Scientist: The target is acylphosphatase, a small enzyme that hydrolyses acyl phosphates. Its site spans two helices, neighbouring strands and the N-terminal loop.

The target sequence is: MSDGAGHDAAVRVHVTVSGMVQGVGYRYFTVTEARKLGLAGWVRNLMNGDVELEAQGARSDVAMLISRLKLGPAWSDVHRVAVDETPLRGDDNGFRVRGY

The starting binder, a nanobody numbered sequentially along its chain, is: QVQLQESGGGLVQPGGSLRLSCAASGFTFSEYAMSWVRQAPGEGREWVSGISGGRSNKQYADSVKGRFTIARDNVKNTLYLLMDSLKSDDTAVYYCAKLDLVITRGRLELIDSWGQGTQVTVSS

In silico complex, binder last:
């Protein structure tokens, strides 16, 4: 469904989440919320304790995901969410947890 | 300047209903996703519901799904939250938020603009 020409164009973002975010169900939370929004991409833990993800879809849906990520699931303590735009990709298989 | 003003809160008995409104100005309302977030005393903020600029994508927290309805009127620049079957756990200050991905210092950044909030109290 169209939200209007050019206003809700697709974007892809790379996101790094820092804080008390591993071992608290953050990746499962991310997959669940991204799938509800119809976003493509992936999420993974980094060895430094951060969570890293890429998400692609309508700009407003990506904004909604990031808003959810800043609050995080129960037991998490999100200190920082860093977002960068990246080129669109066509090779995602839905939204999944990914390895290193 | 972005302005968001929530209203419609109040005291209600369990099982009751309320309609919250958020009047928006200072931006092109229809271009942005909007959300409701709530905060109970002594707790962190909880995401409640969100709606796309085009109104087609509505999302709800599991705790309110089936009881709350988000809506927007892009002519009146107003966001709504229709709350039915209210429970004591719904007691909180409710805020509306404008969600914007912007480039700042060469990076994308989510900028949340928030209203002052409106108190909802559900007590017997």
């Amino acid at each position: 469904m169209s939200d209007g020409a050019g206003h809700d164009a697709a974007v892809r973002v790379h996101v790094t989440v820092s804080g008390m975010v591993q071992g608290v169900g953050y990746r499962y939370f991310t997959v669940t919320e991204a799938r509800k929004l119809g976003l493509a991409g992936w999420v993974r833990n980094l060895m430094n304790g951060d969570v890293e993800l890429e998400a692609q879809g309508a700009r407003s849906d990506v904004a909604m995901l990031i808003s959810r990520l800043k609050l995080g699931p129960a037991w998490s303590d999100v200190h920082r969410v860093a977002v960068d735009e990246t080129p669109l990709r066509g090779d995602d298989n839905g939204f999944r947890v990914r390895g290193y | 300047q972005v302005q968001l003003q929530e209203s419609g809160g109040g005291l209600v008995q369990p099982g009751g209903s309320l309609r919250l409104s958020c009047a928006a100005s200072g931006f092109t309302f229809s271009e942005y996703a909007m959300s409701w977030v709530r905060q109970a005393p002594g707790e962190g903020r909880e995401w409640v519901s969100g709606i796309s600029g085009g109104r087609s994508n509505k999302q709800y927290a599991d705790s309110v799904k089936g009881r709350f309805t988000i809506a927007r009127d892009n002519v009146k620049n107003t966001l709504y939250l229709l709350m039915d079957s209210l429970k004591s756990d719904d007691t909180a200050v409710y805020y509306c938020a404008k969600l914007d991905l912007v480039i700042t210092r060469g990076r994308l950044e989510l900028i949340d603009s928030w209203g002052q909030g409106t108190q909802v109290t559900v007590s017997s």

Colleague: All structures and binding effects here are computed from modelled interfaces, not measured. Each round is compared with the parent sequence, the best design so far.

Scientist: Binder A33, in CDR1, rests against target S60 and M64. What would you expect A33D to do to binding?

Colleague: Probably weaken it, so alanine stays. Aspartate keeps target S60 but loses M64, likely because a charge suits that greasy methionine poorly.

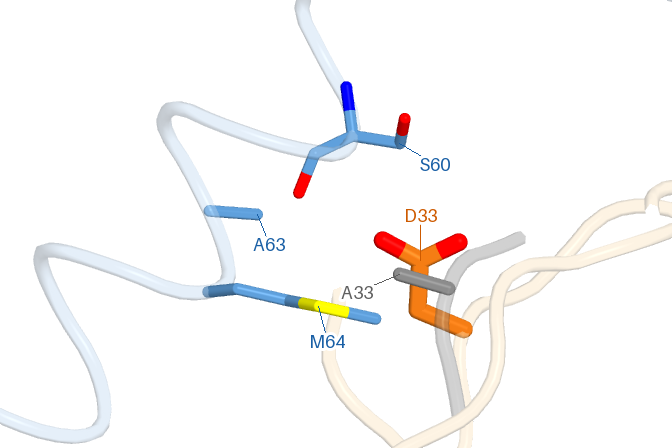
A33D, with the old side chain gray, the new one orange, and target S60, A63 and M64 blue. These views use one predicted model apiece and draw its polar contacts as dashes; the description keeps to bonds found in a majority of the models.

Scientist: Binder L99, in CDR3, touches target A63, M64 and S67. If we make L99I, do we lose affinity?

Colleague: No, predicted affinity is about the same, and the parent sequence stands. Isoleucine misses target M64 but keeps A63 and S67, so similar hydrophobic bulk seems sufficient.

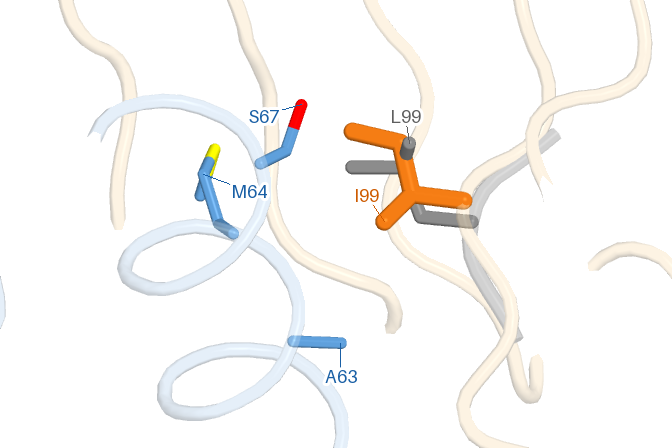
L99I beside target A63, M64 and S67.

Scientist: Binder R107, in CDR3, grazes target V83 and D84. Does R107S strengthen or weaken the complex?

Colleague: Neither appreciably, in the prediction, so arginine stays. Serine hydrogen-bonds to target D84, apparently an even trade.

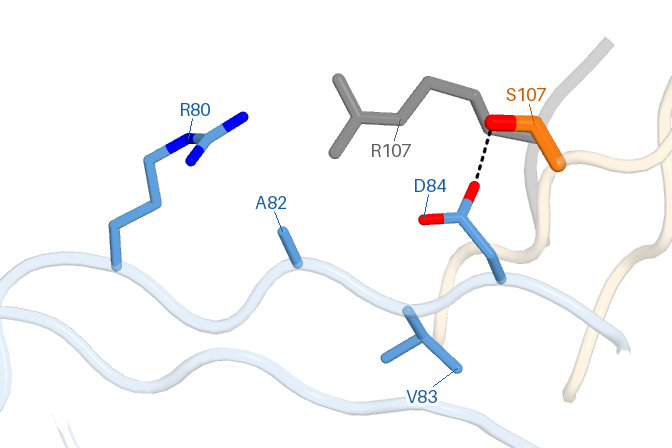
R107S with target R80, A82, V83 and D84.

Scientist: Binder S56, in CDR2, only brushes target D3. Up, down or flat: how does S56L affect binding?

Colleague: Up, as modelled, and S56L joins the parent sequence. Leucine makes no lasting contact itself, but binder S52 gains packing and a hydrogen bond with target D61, and binder G54's backbone bonds to target D8. The benefit may come indirectly, through loop shape.

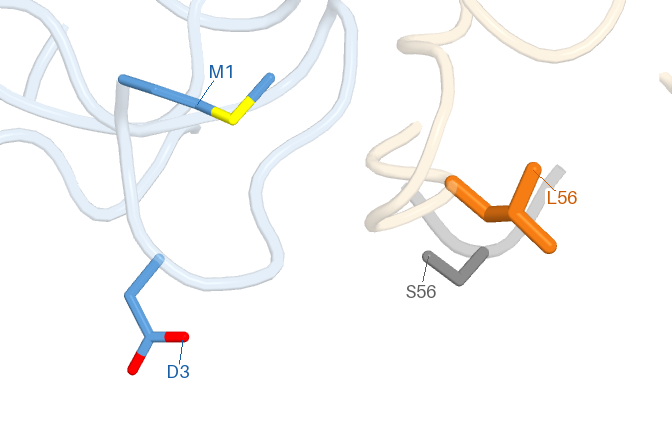
S56L with target M1 and D3.

Scientist: Binder L101, in CDR3, nestles among target R59, V62, A63 and I66, its backbone hydrogen-bonded to R59. Does L101I weaken or strengthen the association?

Colleague: It is predicted to weaken it, so leucine stays. The backbone bond survives, but packing against target R59 goes. Branching nearer the backbone probably fits this patch less well.

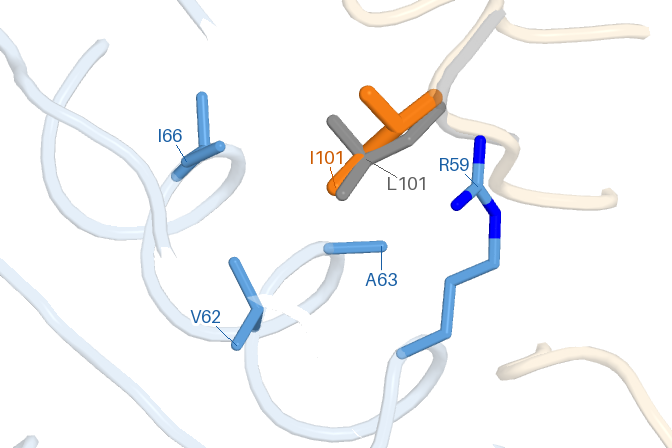
L101I among target R59, V62, A63 and I66.

Scientist: Next come E31G, S52F and L99D together. Binder E31 touches target H7, binder S52 meets target S60 and D61, and binder L99 lies on target A63 and S67. Is binding preserved?

Colleague: No, predicted binding is greatly reduced, and the edits are dropped. With no reliable pose, there are no contacts to interpret. Crowding at binder position 52 or buried charge at 99 could contribute, but neither is isolated.

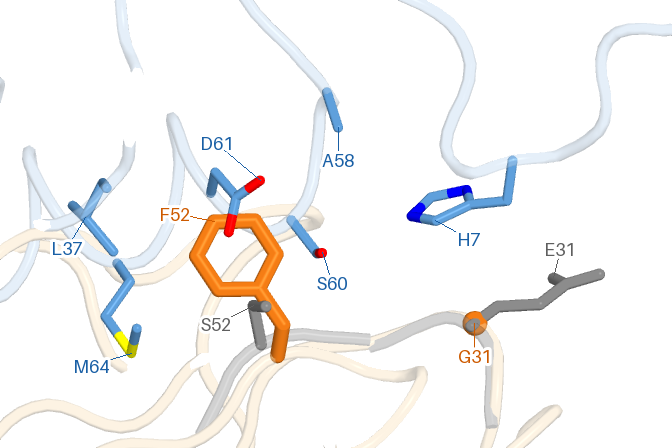
S52F and E31G laid onto the earlier design's pose, near target H7, S60 and D61.

Scientist: Binder G53, in CDR2, hydrogen-bonds through its backbone to target S60. What should G53H do to binding, if anything?

Colleague: Probably weaken it, so glycine stays. Histidine touches target H7, D8 and S60, but binder S52 and G54 lose their bonds to target D61 and D8. A side chain here seems to displace the loop.

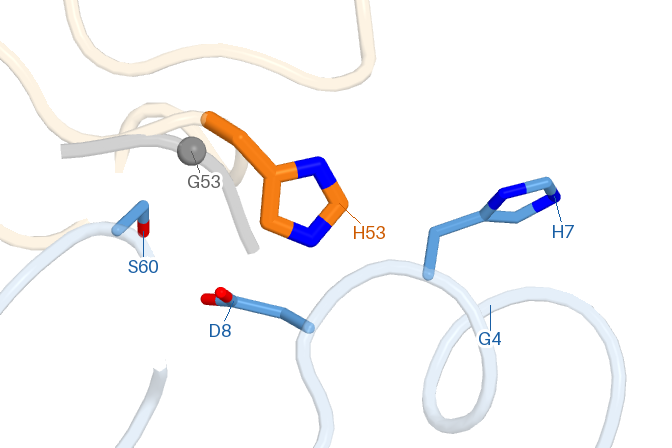
G53H with target H7, D8 and S60.

Scientist: Binder N57 bonds to target D61 and the L37 backbone, binder Q59 touches target K36 and L37, and binder L99 covers target A63 and S67. If we make N57Y, Q59D and L99G, do we lose affinity?

Colleague: Yes, expected affinity falls sharply, and the parent sequence stands. The variant has no dependable placement, so contacts cannot show which edit matters.

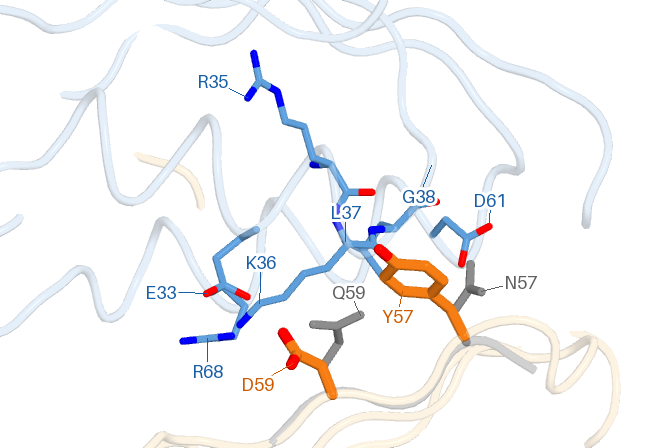
N57Y and Q59D laid onto the earlier design's pose, near target K36, L37 and D61.

Scientist: Take L99G alone, removing the side chain over target A63 and S67. Does it strengthen or weaken the complex?

Colleague: It greatly weakens the predicted complex, again leaving the pose uncertain. Leucine stays, its bulk probably needed against the helix. This edit could suffice to explain the previous round, though that doesn't clear the other two.

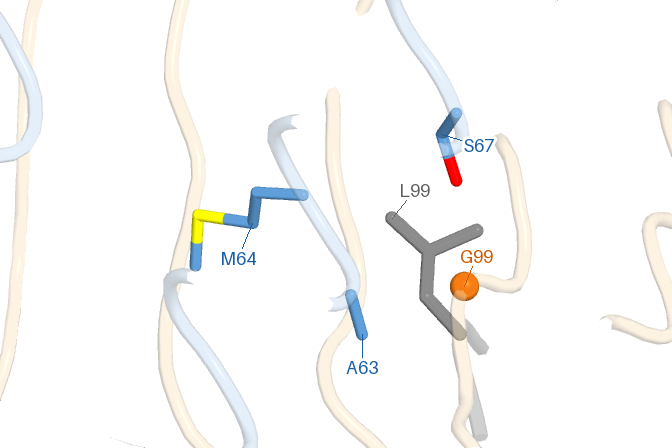
L99G with target A63, M64 and S67.

Scientist: Binder D112, in CDR3, forms a salt bridge with target K70. Is binding up, down or flat with D112N?

Colleague: Up, by prediction, and D112N is carried forward. Asparagine has no persistent target partner. Binder A33 and Q59 gain contact with target M64, while binder L99 loses target S67. The binder may settle differently, but the contacts don't clearly explain the gain.

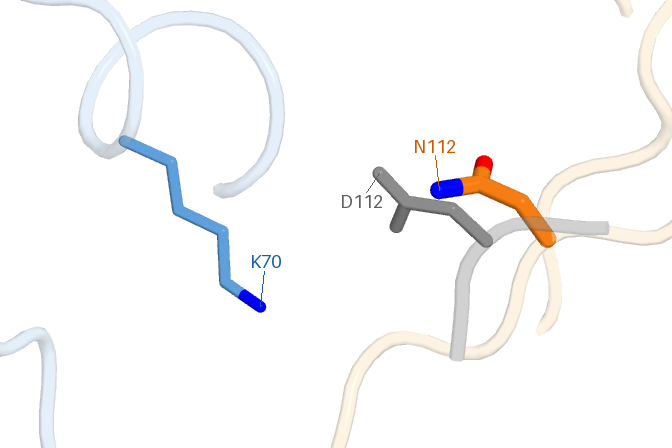
D112N with target K70.

Scientist: Binder Q59, in CDR2, now hydrogen-bonds to target E33 and touches target L37, M64 and R68. Does Q59H weaken or strengthen the association?

Colleague: It weakens the modelled association greatly, so glutamine stays. Histidine retains only target M64, and binder S52 loses target S60 and D61. The ring probably cannot reproduce glutamine's flexible, polar reach.

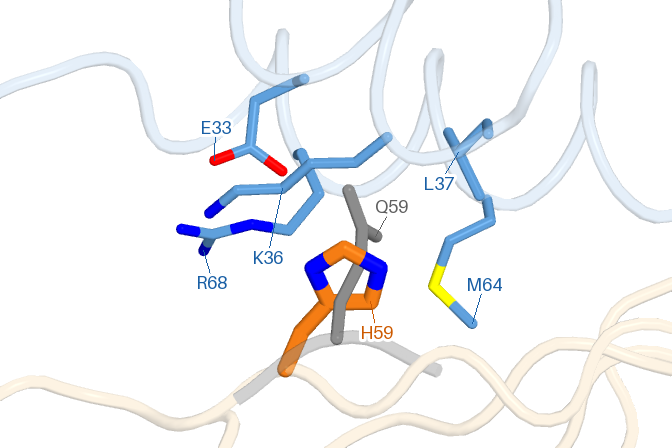
Q59H among target E33, L37, M64 and R68.

Scientist: Binder G50, in CDR2, scarcely reaches target M64. Is binding preserved with G50W?

Colleague: No, predicted binding is reduced, and glycine stays. Tryptophan meets target M64, R68 and L71 and hydrogen-bonds to S67. However, binder W47 loses target R68, and binder S52 loses target S60 and its bond to D61. The bulk seems to win contacts at its neighbours' expense.

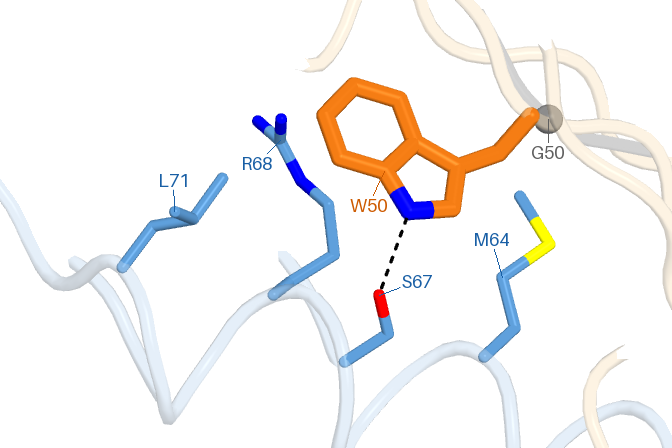
G50W with target M64, S67, R68 and L71.

Scientist: Binder Y32 leans on target H7, binder I51 skims target M64, and binder L99 touches target A63. What would you expect from Y32E, I51L and L99I together?

Colleague: Probably much weaker binding, so none is kept. Binder E32 hardly reaches target H7, binder L51 remains marginal, and binder I99 touches target A63, M64 and S67. Binder N57 and Q59 each lose a hydrogen bond. L99I's earlier neutrality casts suspicion on the other edits, perhaps the lost aromatic ring, without proving it.

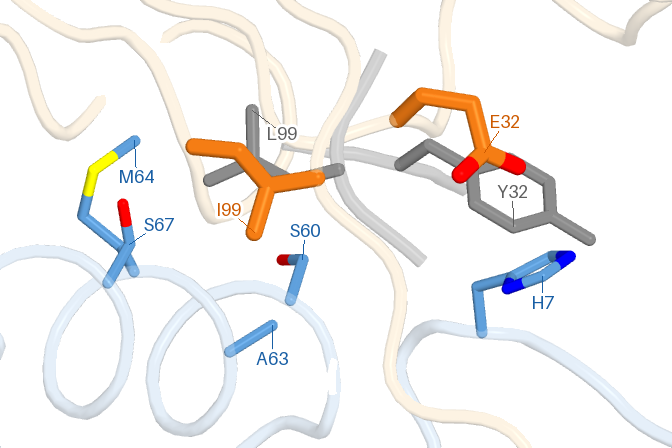
L99I and Y32E with target H7, A63, M64 and S67.

Scientist: In CDR2, binder G54's backbone bonds to target D8, binder R55 salt-bridges target D61, and binder L56 has no regular partner. If we make G54R, R55H and L56G, do we lose affinity?

Colleague: No, we gain predicted affinity, and all three enter the parent sequence. Binder R54 keeps the backbone bond, salt-bridges target D3 and touches target A5. Binder H55 hydrogen-bonds to target D61, while binder G56 stays unengaged. The combination may suit this acidic patch, but no single edit can take credit.

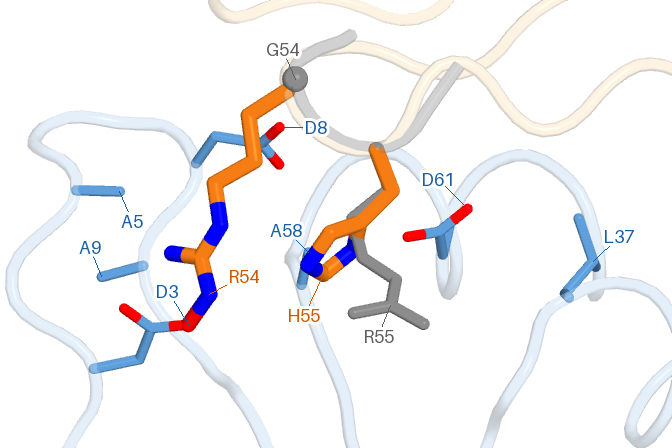
G54R and R55H with target D3, A5, D8 and D61.

Scientist: Back at binder G53, with its backbone bond to target S60, does G53K strengthen or weaken the complex?

Colleague: It weakens the computed complex severely, so glycine stays. Lysine salt-bridges target D8 and touches target S60, yet binder S52 loses its packing and binder E31 its bond to target H7. As with histidine, the loop seems short of room.

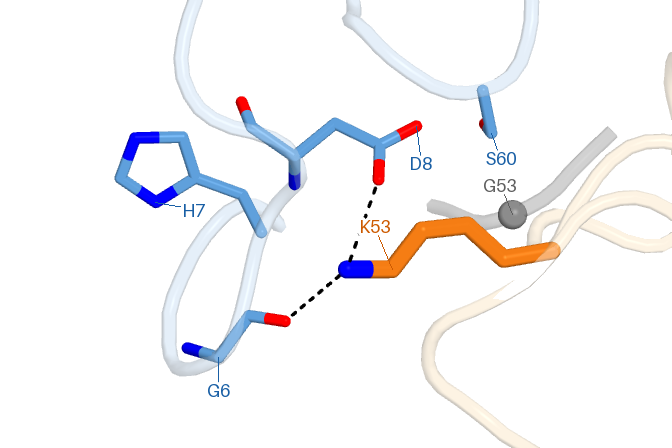
G53K with target H7, D8 and S60.

Scientist: Binder R54 engages target D3, A5 and D8, binder R107 salt-bridges target D84 near the like-charged R80, and binder L110 covers target A63, I66 and S67. Is binding preserved with R54G, R107P and L110I?

Colleague: No, predicted binding drops steeply, and the parent sequence stands. Glycine holds no stable contact, proline merely rests on target D84, and isoleucine loses target S67. Lost charge pairs or a distorted CDR3 could be responsible, but the effects cannot be separated.

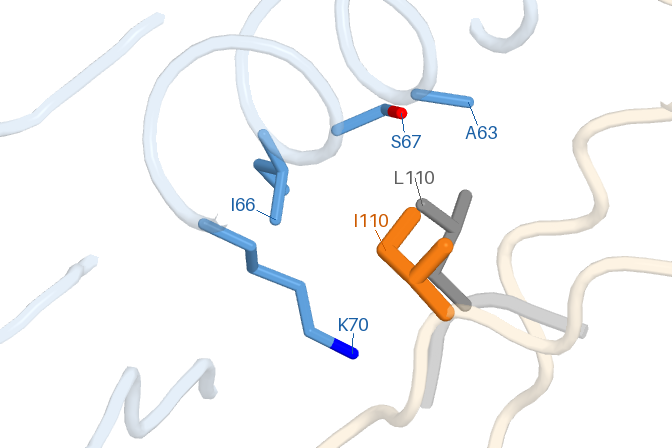
L110I beside target A63, I66, S67 and K70.

Scientist: R54S alone replaces the binder arginine that engages target D3, A5 and D8. Is binding up, down or flat?

Colleague: About flat, as predicted, so arginine stays. Serine gives up target D3 and A5 but keeps the backbone bond to target D8, adding packing and another hydrogen bond there. The salt bridge therefore looks replaceable.

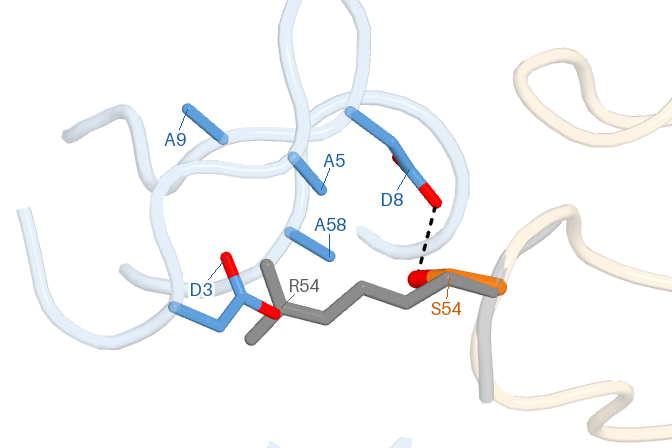
R54S with target D3, A5 and D8.

Scientist: Which design is best overall?

Colleague: The one carrying G54R, R55H, S56G and D112N relative to the start. It is predicted to bind far better than the starting design, with a confidently modelled interface.

Its sequence is: QVQLQESGGGLVQPGGSLRLSCAASGFTFSEYAMSWVRQAPGEGREWVSGISGRHGNKQYADSVKGRFTIARDNVKNTLYLLMDSLKSDDTAVYYCAKLDLVITRGRLELINSWGQGTQVTVSS

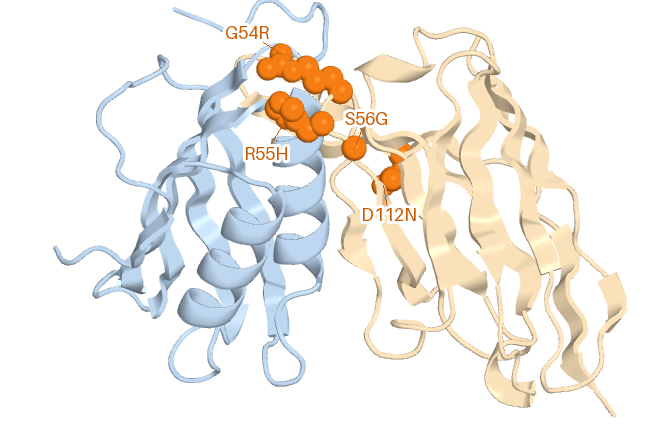
The whole final complex, with the target pale blue, the binder pale orange, and side chains that differ from the start as orange spheres.

Scientist: What does this target want from a binder?

Colleague: The predictions favor hydrophobic CDR3 side chains along the target helix from R59 to S67: leucine or isoleucine at binder 99, and leucine over isoleucine at 101. Binder L110 covers the same helix, and binder L108 pairs backbones with target V83, though neither is varied alone.

In CDR2, they favor a polar network: binder S52, H55 and N57 bonding to target D61, binder Q59 reaching target E33, and arginine or serine at binder 54 holding target D8. In CDR1, binder E31 and Y32 rest on target H7. At binder 112, neutral asparagine is preferred to aspartate.

They disfavor aspartate at binder 33, histidine at 59, removing the side chain at 99, and bulky replacements for glycines 50 and 53, whose new contacts come with losses in the surrounding network.